Mutating a minibinder against a BrnT family toxin

The target is a BrnT family toxin from an unclassified Sphingobium: MRIEYDPSKRQKTLDARGLDFESIVMMFDRFHLIRTDERKDYGEVRYIMLGLLDERPVICVWTPRGDAIRVISMRIADDDEREIYWRELDRSR

The starting binder has 88 residues: QSRYDDVVVDTDALRLRIVREDGEYVARIRVRIDPTRVTTSLVVVDDDDPLRPALRAYDIFARDRLRASGSPDGDAAIEAFEAVVNRR

Predicted starting complex, target first:
Amino acid sequence: MRIEYDPSKRQKTLDARGLDFESIVMMFDRFHLIRTDERKDYGEVRYIMLGLLDERPVICVWTPRGDAIRVISMRIADDDEREIYWRELDRSR
Amino acid sequence: QSRYDDVVVDTDALRLRIVREDGEYVARIRVRIDPTRVTTSLVVVDDDDPLRPALRAYDIFARDRLRASGSPDGDAAIEAFEAVVNRR
């Protein structure tokens, strides 16, 4: 899987939040929830992923680009999102 | 309430289940490389077609992992999914 992104945005996110866009590949190997947003015309299909990095729930926004994915943003999940992650993981077992 | 629950692919290496939750189709995808490497994905798509979330989730998470496994179970799972796609 190839990962694309704006290099400046990747660096800003890494510096400000300690989250590396390249780490999205590890999120796909753990339990994760993904939602599409097809209710608005963004000019592209976008996905919002609630997954896990370093044992912490993380929100990542990304979009498909051929055989690659483009990472748009990454942030630590808020309290409500964290609750959803652990609840759905527990229900998935 | 509306209930929709269909297991579209059910093999050792890949289980794909589509449910309707809160007015949306949710694809629940379990990829099992071996007993210790099991990954579950939930993909929510607001779509009229119940298979579209499954197709998207398979393309994103399952195909490359199943091919990389190199196992007959992975090959069987890929063929089972492709049979579902080809019926459409």

The site has two parts. The binder's fourth strand pairs, backbone to backbone, with the target strand running from His32 to Thr36. Alongside, the binder's first helix covers a largely hydrophobic patch formed by target Phe28, Ile34, Tyr47 and Trp62, with the acidic Asp29 at its edge.

All structures and binding effects here come from computation, not experiment. Each mutant is built on, and compared with, the best design so far, called the parent.

1. What does D46E do on the binder's pairing strand? Result: essentially no predicted change, and the parent stays. Asp46 only grazes target Thr36 and Glu38. The longer glutamate forms a salt bridge with target Arg35 but sits near the like charge of Glu38, and binder Arg56 loses its hydrogen bond to target Tyr47. These effects may cancel.

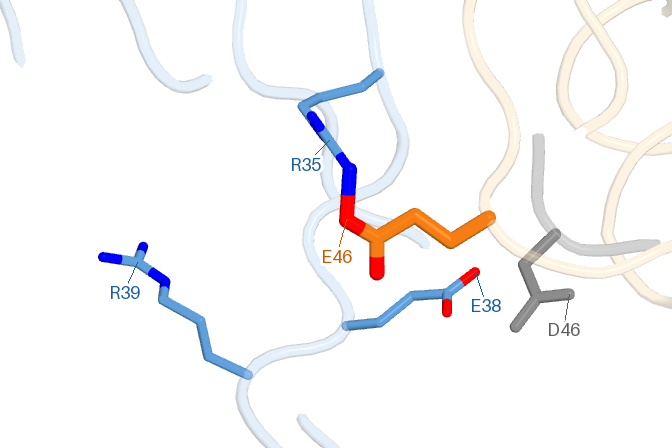
D46E near target Arg35, Glu38 and Arg39, with the old side chain gray, the new one orange and target residues blue. Dashes in these pictures mark polar contacts in a single prediction; the discussion ignores those that don't recur across predictions.

2. What if D46E comes with L42F and R65L? Result: a predicted loss. In the parent, Leu42 rests against target Leu33, while binder Arg65 contacts target Phe28 and forms a salt bridge with Asp29. Leucine cannot keep that bridge, but the mutant has no reliable placement on the target, so the cause is uncertain.

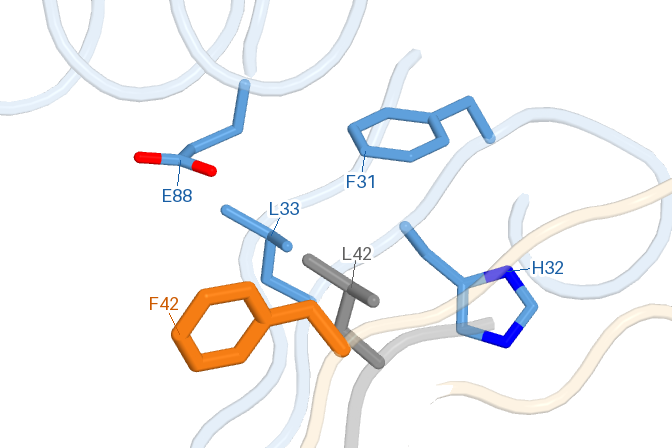
L42F among target Phe31, His32, Leu33 and Glu88.

3. How does V45T fare on the same strand? Result: predicted binding is about level, and the mutation is not kept. Val45 just brushes target Thr36, and the similarly shaped but more polar threonine makes no lasting contact. Little seems to rest on this side chain in this parent.

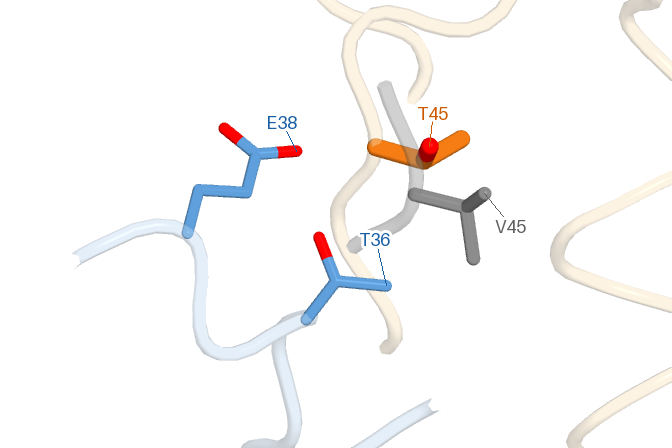
V45T near target Thr36 and Glu38.

4. What about D46P in the strand with D64E in the first helix? Result: a large predicted gain, making this the new parent. Pro46 sits against target Thr36, which aspartate hardly reached. Asp64 had no stable partner, whereas the longer Glu64 touches target Met1 and hydrogen-bonds to its backbone. The binder also shifts: its Pro50 meets target Thr36 and Tyr47 and its Ala54 meets Tyr47, while its Arg56 leaves Tyr47 and its Ile60 leaves target Trp62. Proline's rigidity and glutamate's reach may both help.

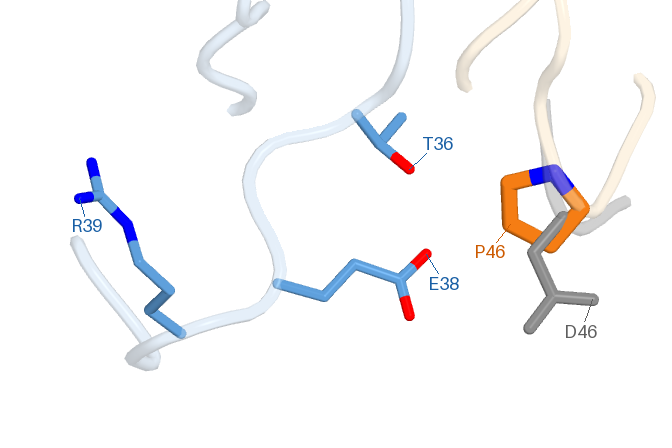
D46P beside target Thr36, Glu38 and Arg39.

5. What happens with V44F, R56E and F61D? Result: the predicted loss is large. In the parent, Val44 lies against target Arg35, binder Phe61 covers target Phe28 and Asp29, and binder Arg56 is free. The mutant's position is unresolved, but replacing an aromatic ring with a negative charge beside Asp29 is a plausible cost.

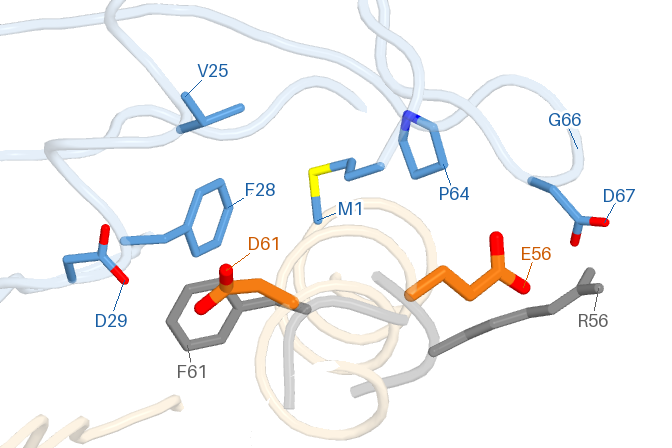
F61D and R56E laid onto the parent's pose, with target Phe28, Asp29 and Asp67.

6. And A54K, R56Q and F61Y, all in the first helix? Result: a large predicted loss, with no dependable bound structure. Binder Ala54 fits against target Tyr47, where lysine may be too bulky, and Tyr61 adds a hydroxyl to the binder ring that meets target Phe28. Binder Arg56 has no regular contact to lose, though the effects cannot be separated.

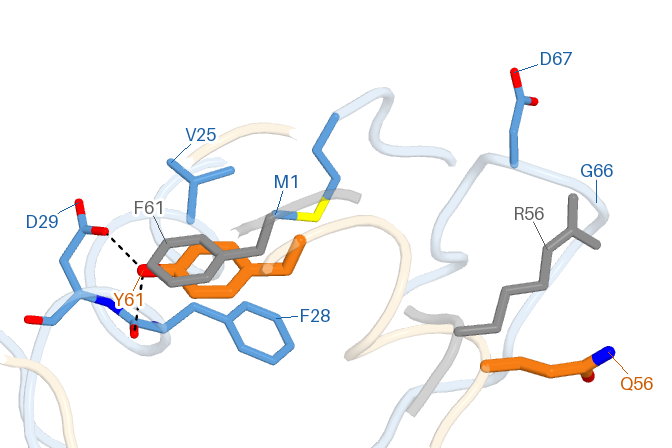
F61Y and R56Q with target Met1, Phe28, Asp29 and Asp67.

7. What does P46M do alone? Result: it brings a large predicted loss. Methionine only skims target Thr36 and Glu38. The binder shifts, its Val45 and Pro50 leave Thr36, and its Thr40 loses a backbone hydrogen bond to target His32. Proline's advantage may lie in holding the end of the strand in shape, which a flexible side chain cannot do.

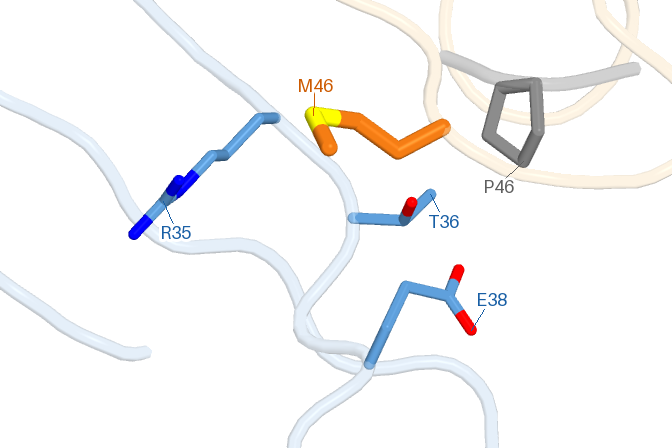
P46M near target Arg35, Thr36 and Glu38.

8. How do V44Q, V45E and E64Q fare together? Result: a large predicted loss. The parent's valines lie against target Arg35 and Thr36, and its Glu64 holds target Met1. Valine favors strand geometry, so longer polar replacements may loosen the pairing, but the mutant is too uncertainly placed to tell.

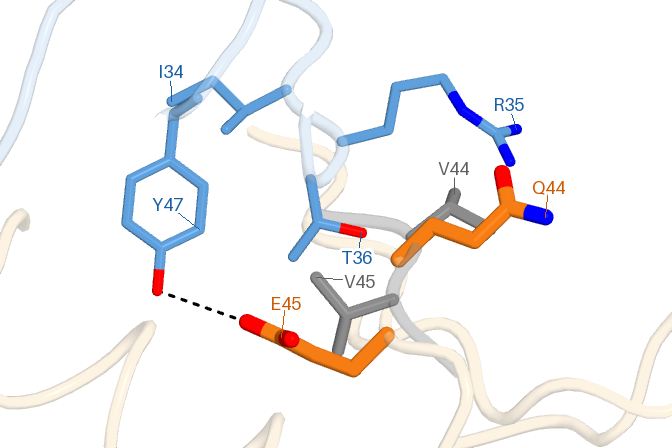
V44Q and V45E with target Ile34, Arg35, Thr36 and Tyr47.

9. What follows from V44G, A54E and F61H? Result: again a large predicted loss, without a clear binding arrangement. Glycine removes the side chain that meets target Arg35, glutamate brings charge where alanine meets target Tyr47, and histidine offers target Phe28 a smaller, more polar ring. Any of these could contribute.

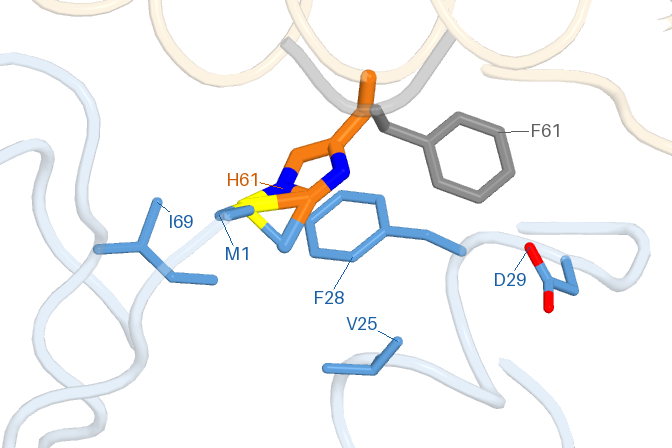
F61H among target Met1, Val25, Phe28, Asp29 and Ile69.

10. What does Y58L do in the first helix? Result: a predicted gain, and Leu58 is carried forward. Tyrosine touches target Phe28 and His32, whereas leucine keeps Phe28 and trades His32 for Ile34. A smaller, wholly nonpolar side chain probably fits better between these hydrophobic residues. As the only mutation, it earns the credit.

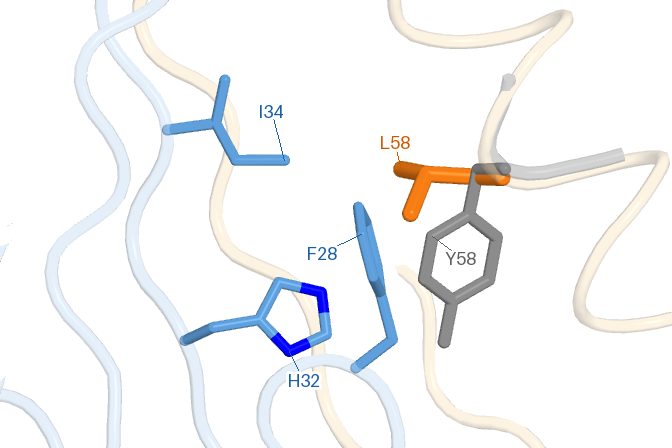
Y58L with target Phe28, His32 and Ile34.

11. What about L42F, V43N and F61R? Result: a large loss is predicted, and no trustworthy complex emerges. The parent's Leu42 contacts target Phe31 and Leu33, its Val43 target Ile34, and its Phe61 target Val25, Phe28 and Asp29. Arginine could in principle pair with Asp29, but both it and asparagine probably suit these mostly nonpolar surroundings poorly.

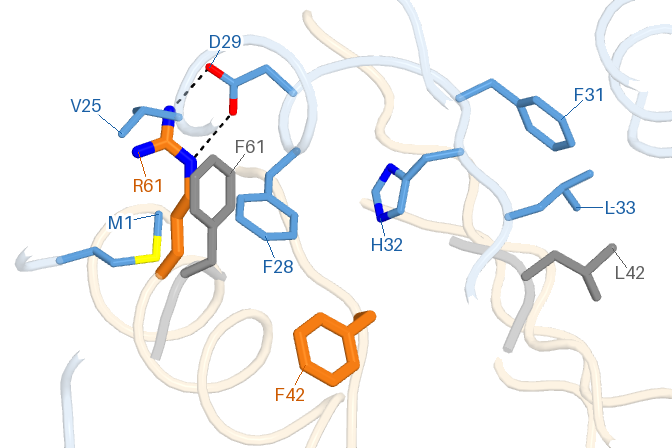
F61R and L42F with target Val25, Phe28, Asp29, Phe31 and Leu33.

12. How does the helix take L58Y, I60F and F61Y? Result: with a large predicted loss. Tyr58 touches target His32 instead of Phe28 and Ile34, reversing the earlier improvement. Binder Phe60 keeps target Asp67 but drops Met1. Binder Tyr61 trades target Val25 and Asp29 for Met1 and a hydrogen bond to the Phe28 backbone. Although binder Ala57 gains target Tyr47, binder Val45, Pro46 and Pro50 all leave target Thr36, suggesting that the added bulk disturbs the fit farther away.

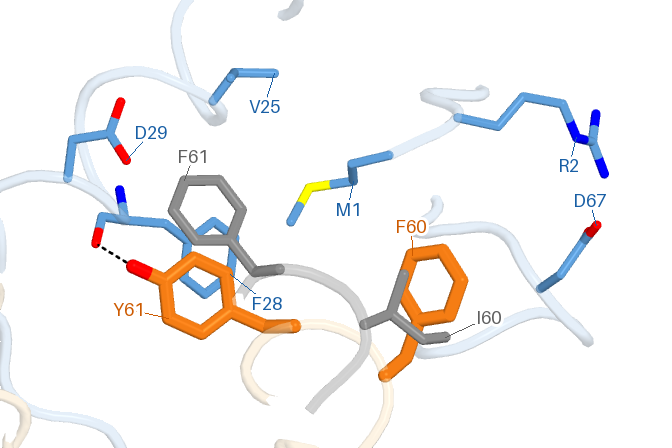
F61Y and I60F near target Met1, Val25, Phe28 and Asp67.

13. What do L58I and E64P do? Result: they give a large predicted loss. Ile58 gives up leucine's contacts with target Phe28 and Ile34, and binder Pro64 lets go of target Met1. The binder shifts, bringing its Ile60 onto target Trp62 and Pro64 but losing contacts at Thr36. Proline tends to disrupt helices and isoleucine branches closer to the backbone than leucine, so either could be responsible.

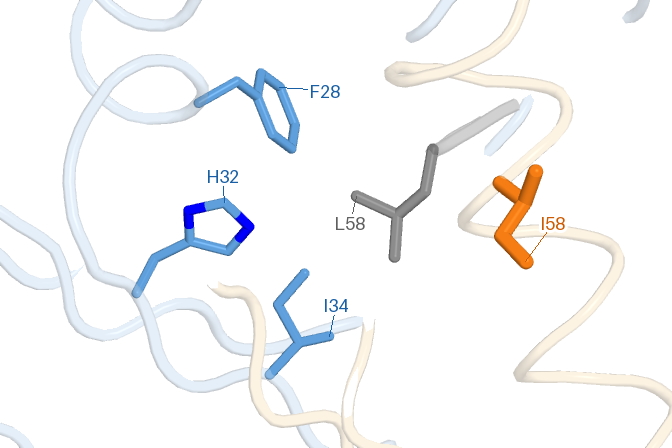
L58I with target Phe28, His32 and Ile34.

14. What if E64L is paired with I33V in the binder's third strand? Result: a large predicted loss. Leu64 still touches target Met1, but its side chain cannot make glutamate's hydrogen bond, and contacts at target Thr36 disappear too. That bond may matter, though binder position 33, which has no lasting target contact in either form, could act through the fold.

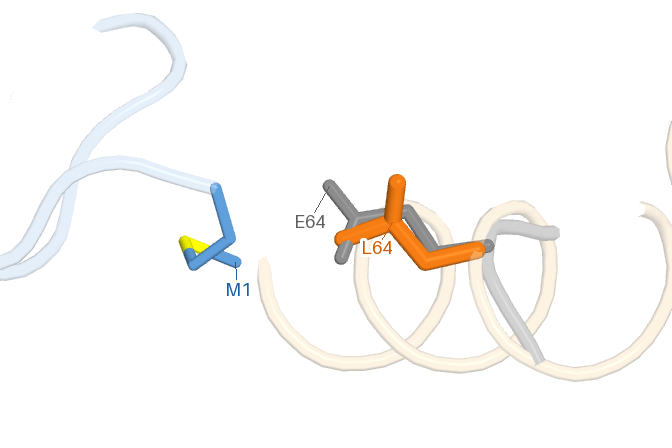
E64L beside target Met1.

15. How do S41N, V43R and R65K fare? Result: the mutant shows a large predicted loss and cannot be reliably placed. The parent's Ser41 hydrogen-bonds to target His32, its Val43 meets target Ile34, and its Arg65 pairs with target Asp29. Lysine preserves the charge, so a long, charged arginine facing Ile34 is a likelier culprit, though unproven.

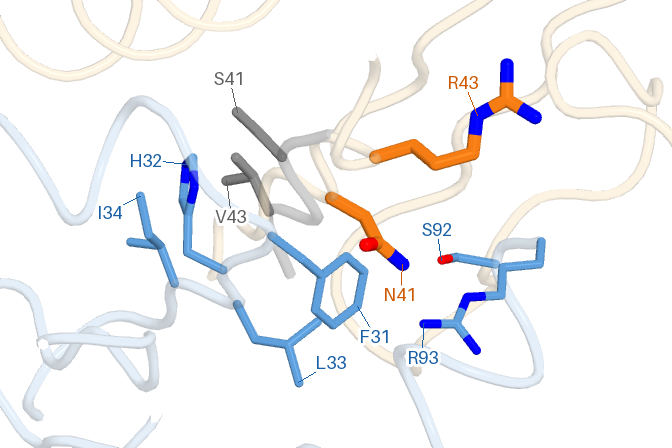
S41N and V43R near target His32, Leu33, Ile34 and Ser92.

16. What about the hydrophobic swaps V43L, V44L and L58V? Result: a large predicted loss. The strand leucines keep the valines' contacts with target Ile34 and Arg35, but the shorter binder Val58 no longer reaches target Phe28 or Ile34. The binder moves, gaining contacts at target Arg30, Pro64 and Ile69 while losing them at Thr36. Shape appears to matter as well as hydrophobicity.

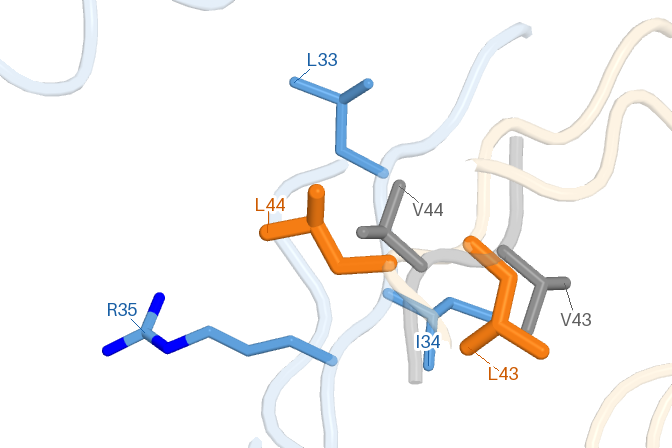
V44L and V43L along target Leu33, Ile34 and Arg35.

17. What do T39I, D59Y and E82A do? Result: a predicted gain, and all are kept. At the start of the pairing strand, Ile39 touches target Asp29 as threonine did. Binder positions 59 and 82, in the first and second helices, have no stable target contact before or after. Elsewhere, binder Arg30 gains a hydrogen bond to the backbone of target Ser92, and binder Leu42 and Val45 reach target Glu88 and Arg35 respectively, while binder Pro46 and Pro50 leave target Thr36. The mutated residues' own contacts do not explain the gain.

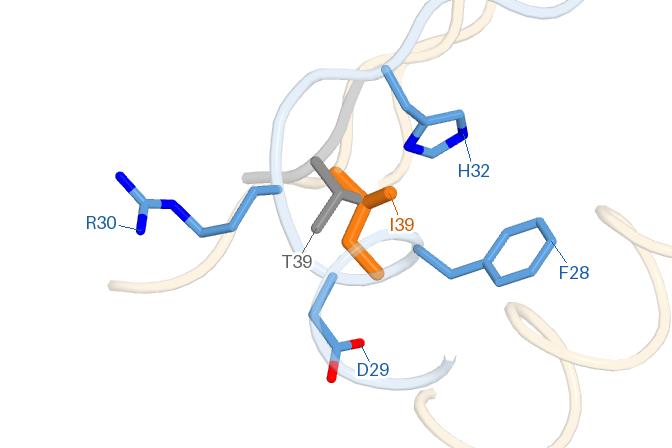
T39I near target Phe28, Asp29, Arg30 and His32.

Mutant 17 is the best design overall, a large predicted gain over the start, carrying T39I, D46P, Y58L, D59Y, D64E and E82A: QSRYDDVVVDTDALRLRIVREDGEYVARIRVRIDPTRVITSLVVVPDDDPLRPALRALYIFARERLRASGSPDGDAAIEAFAAVVNRR

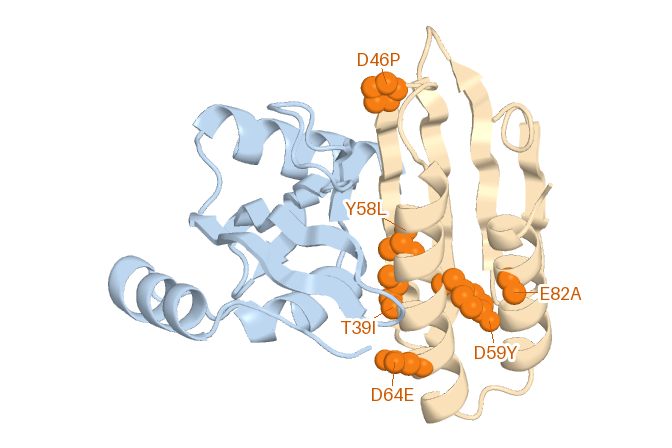
The final complex, with the target pale blue, the binder pale orange and side chains that differ from the start as orange spheres.

What does this target want from a binder? The predictions favor a strand paired with target His32 and Ile34, with serine at binder position 41 to hydrogen-bond to His32, leucine at 42 against target Phe31 and Leu33, and compact valines at 43 to 45. Proline is favored at binder position 46, perhaps for backbone shape, since its direct contact is gone in the final design.

On the helix, they favor a small Ala54 against target Tyr47, and binder Leu58 and Phe61 around target Phe28. At the edges, binder Glu64 hydrogen-bonds to target Met1 and binder Arg65 pairs with target Asp29. Single mutations support Pro46 and Leu58, while the other preferences are inferred from contacts and combined mutations. With that caution, the predictions argue against polar or charged replacements at binder positions 43, 44 and 61, extra bulk at 54, 58 and 60, valine or isoleucine at 58, and giving up the glutamate at 64.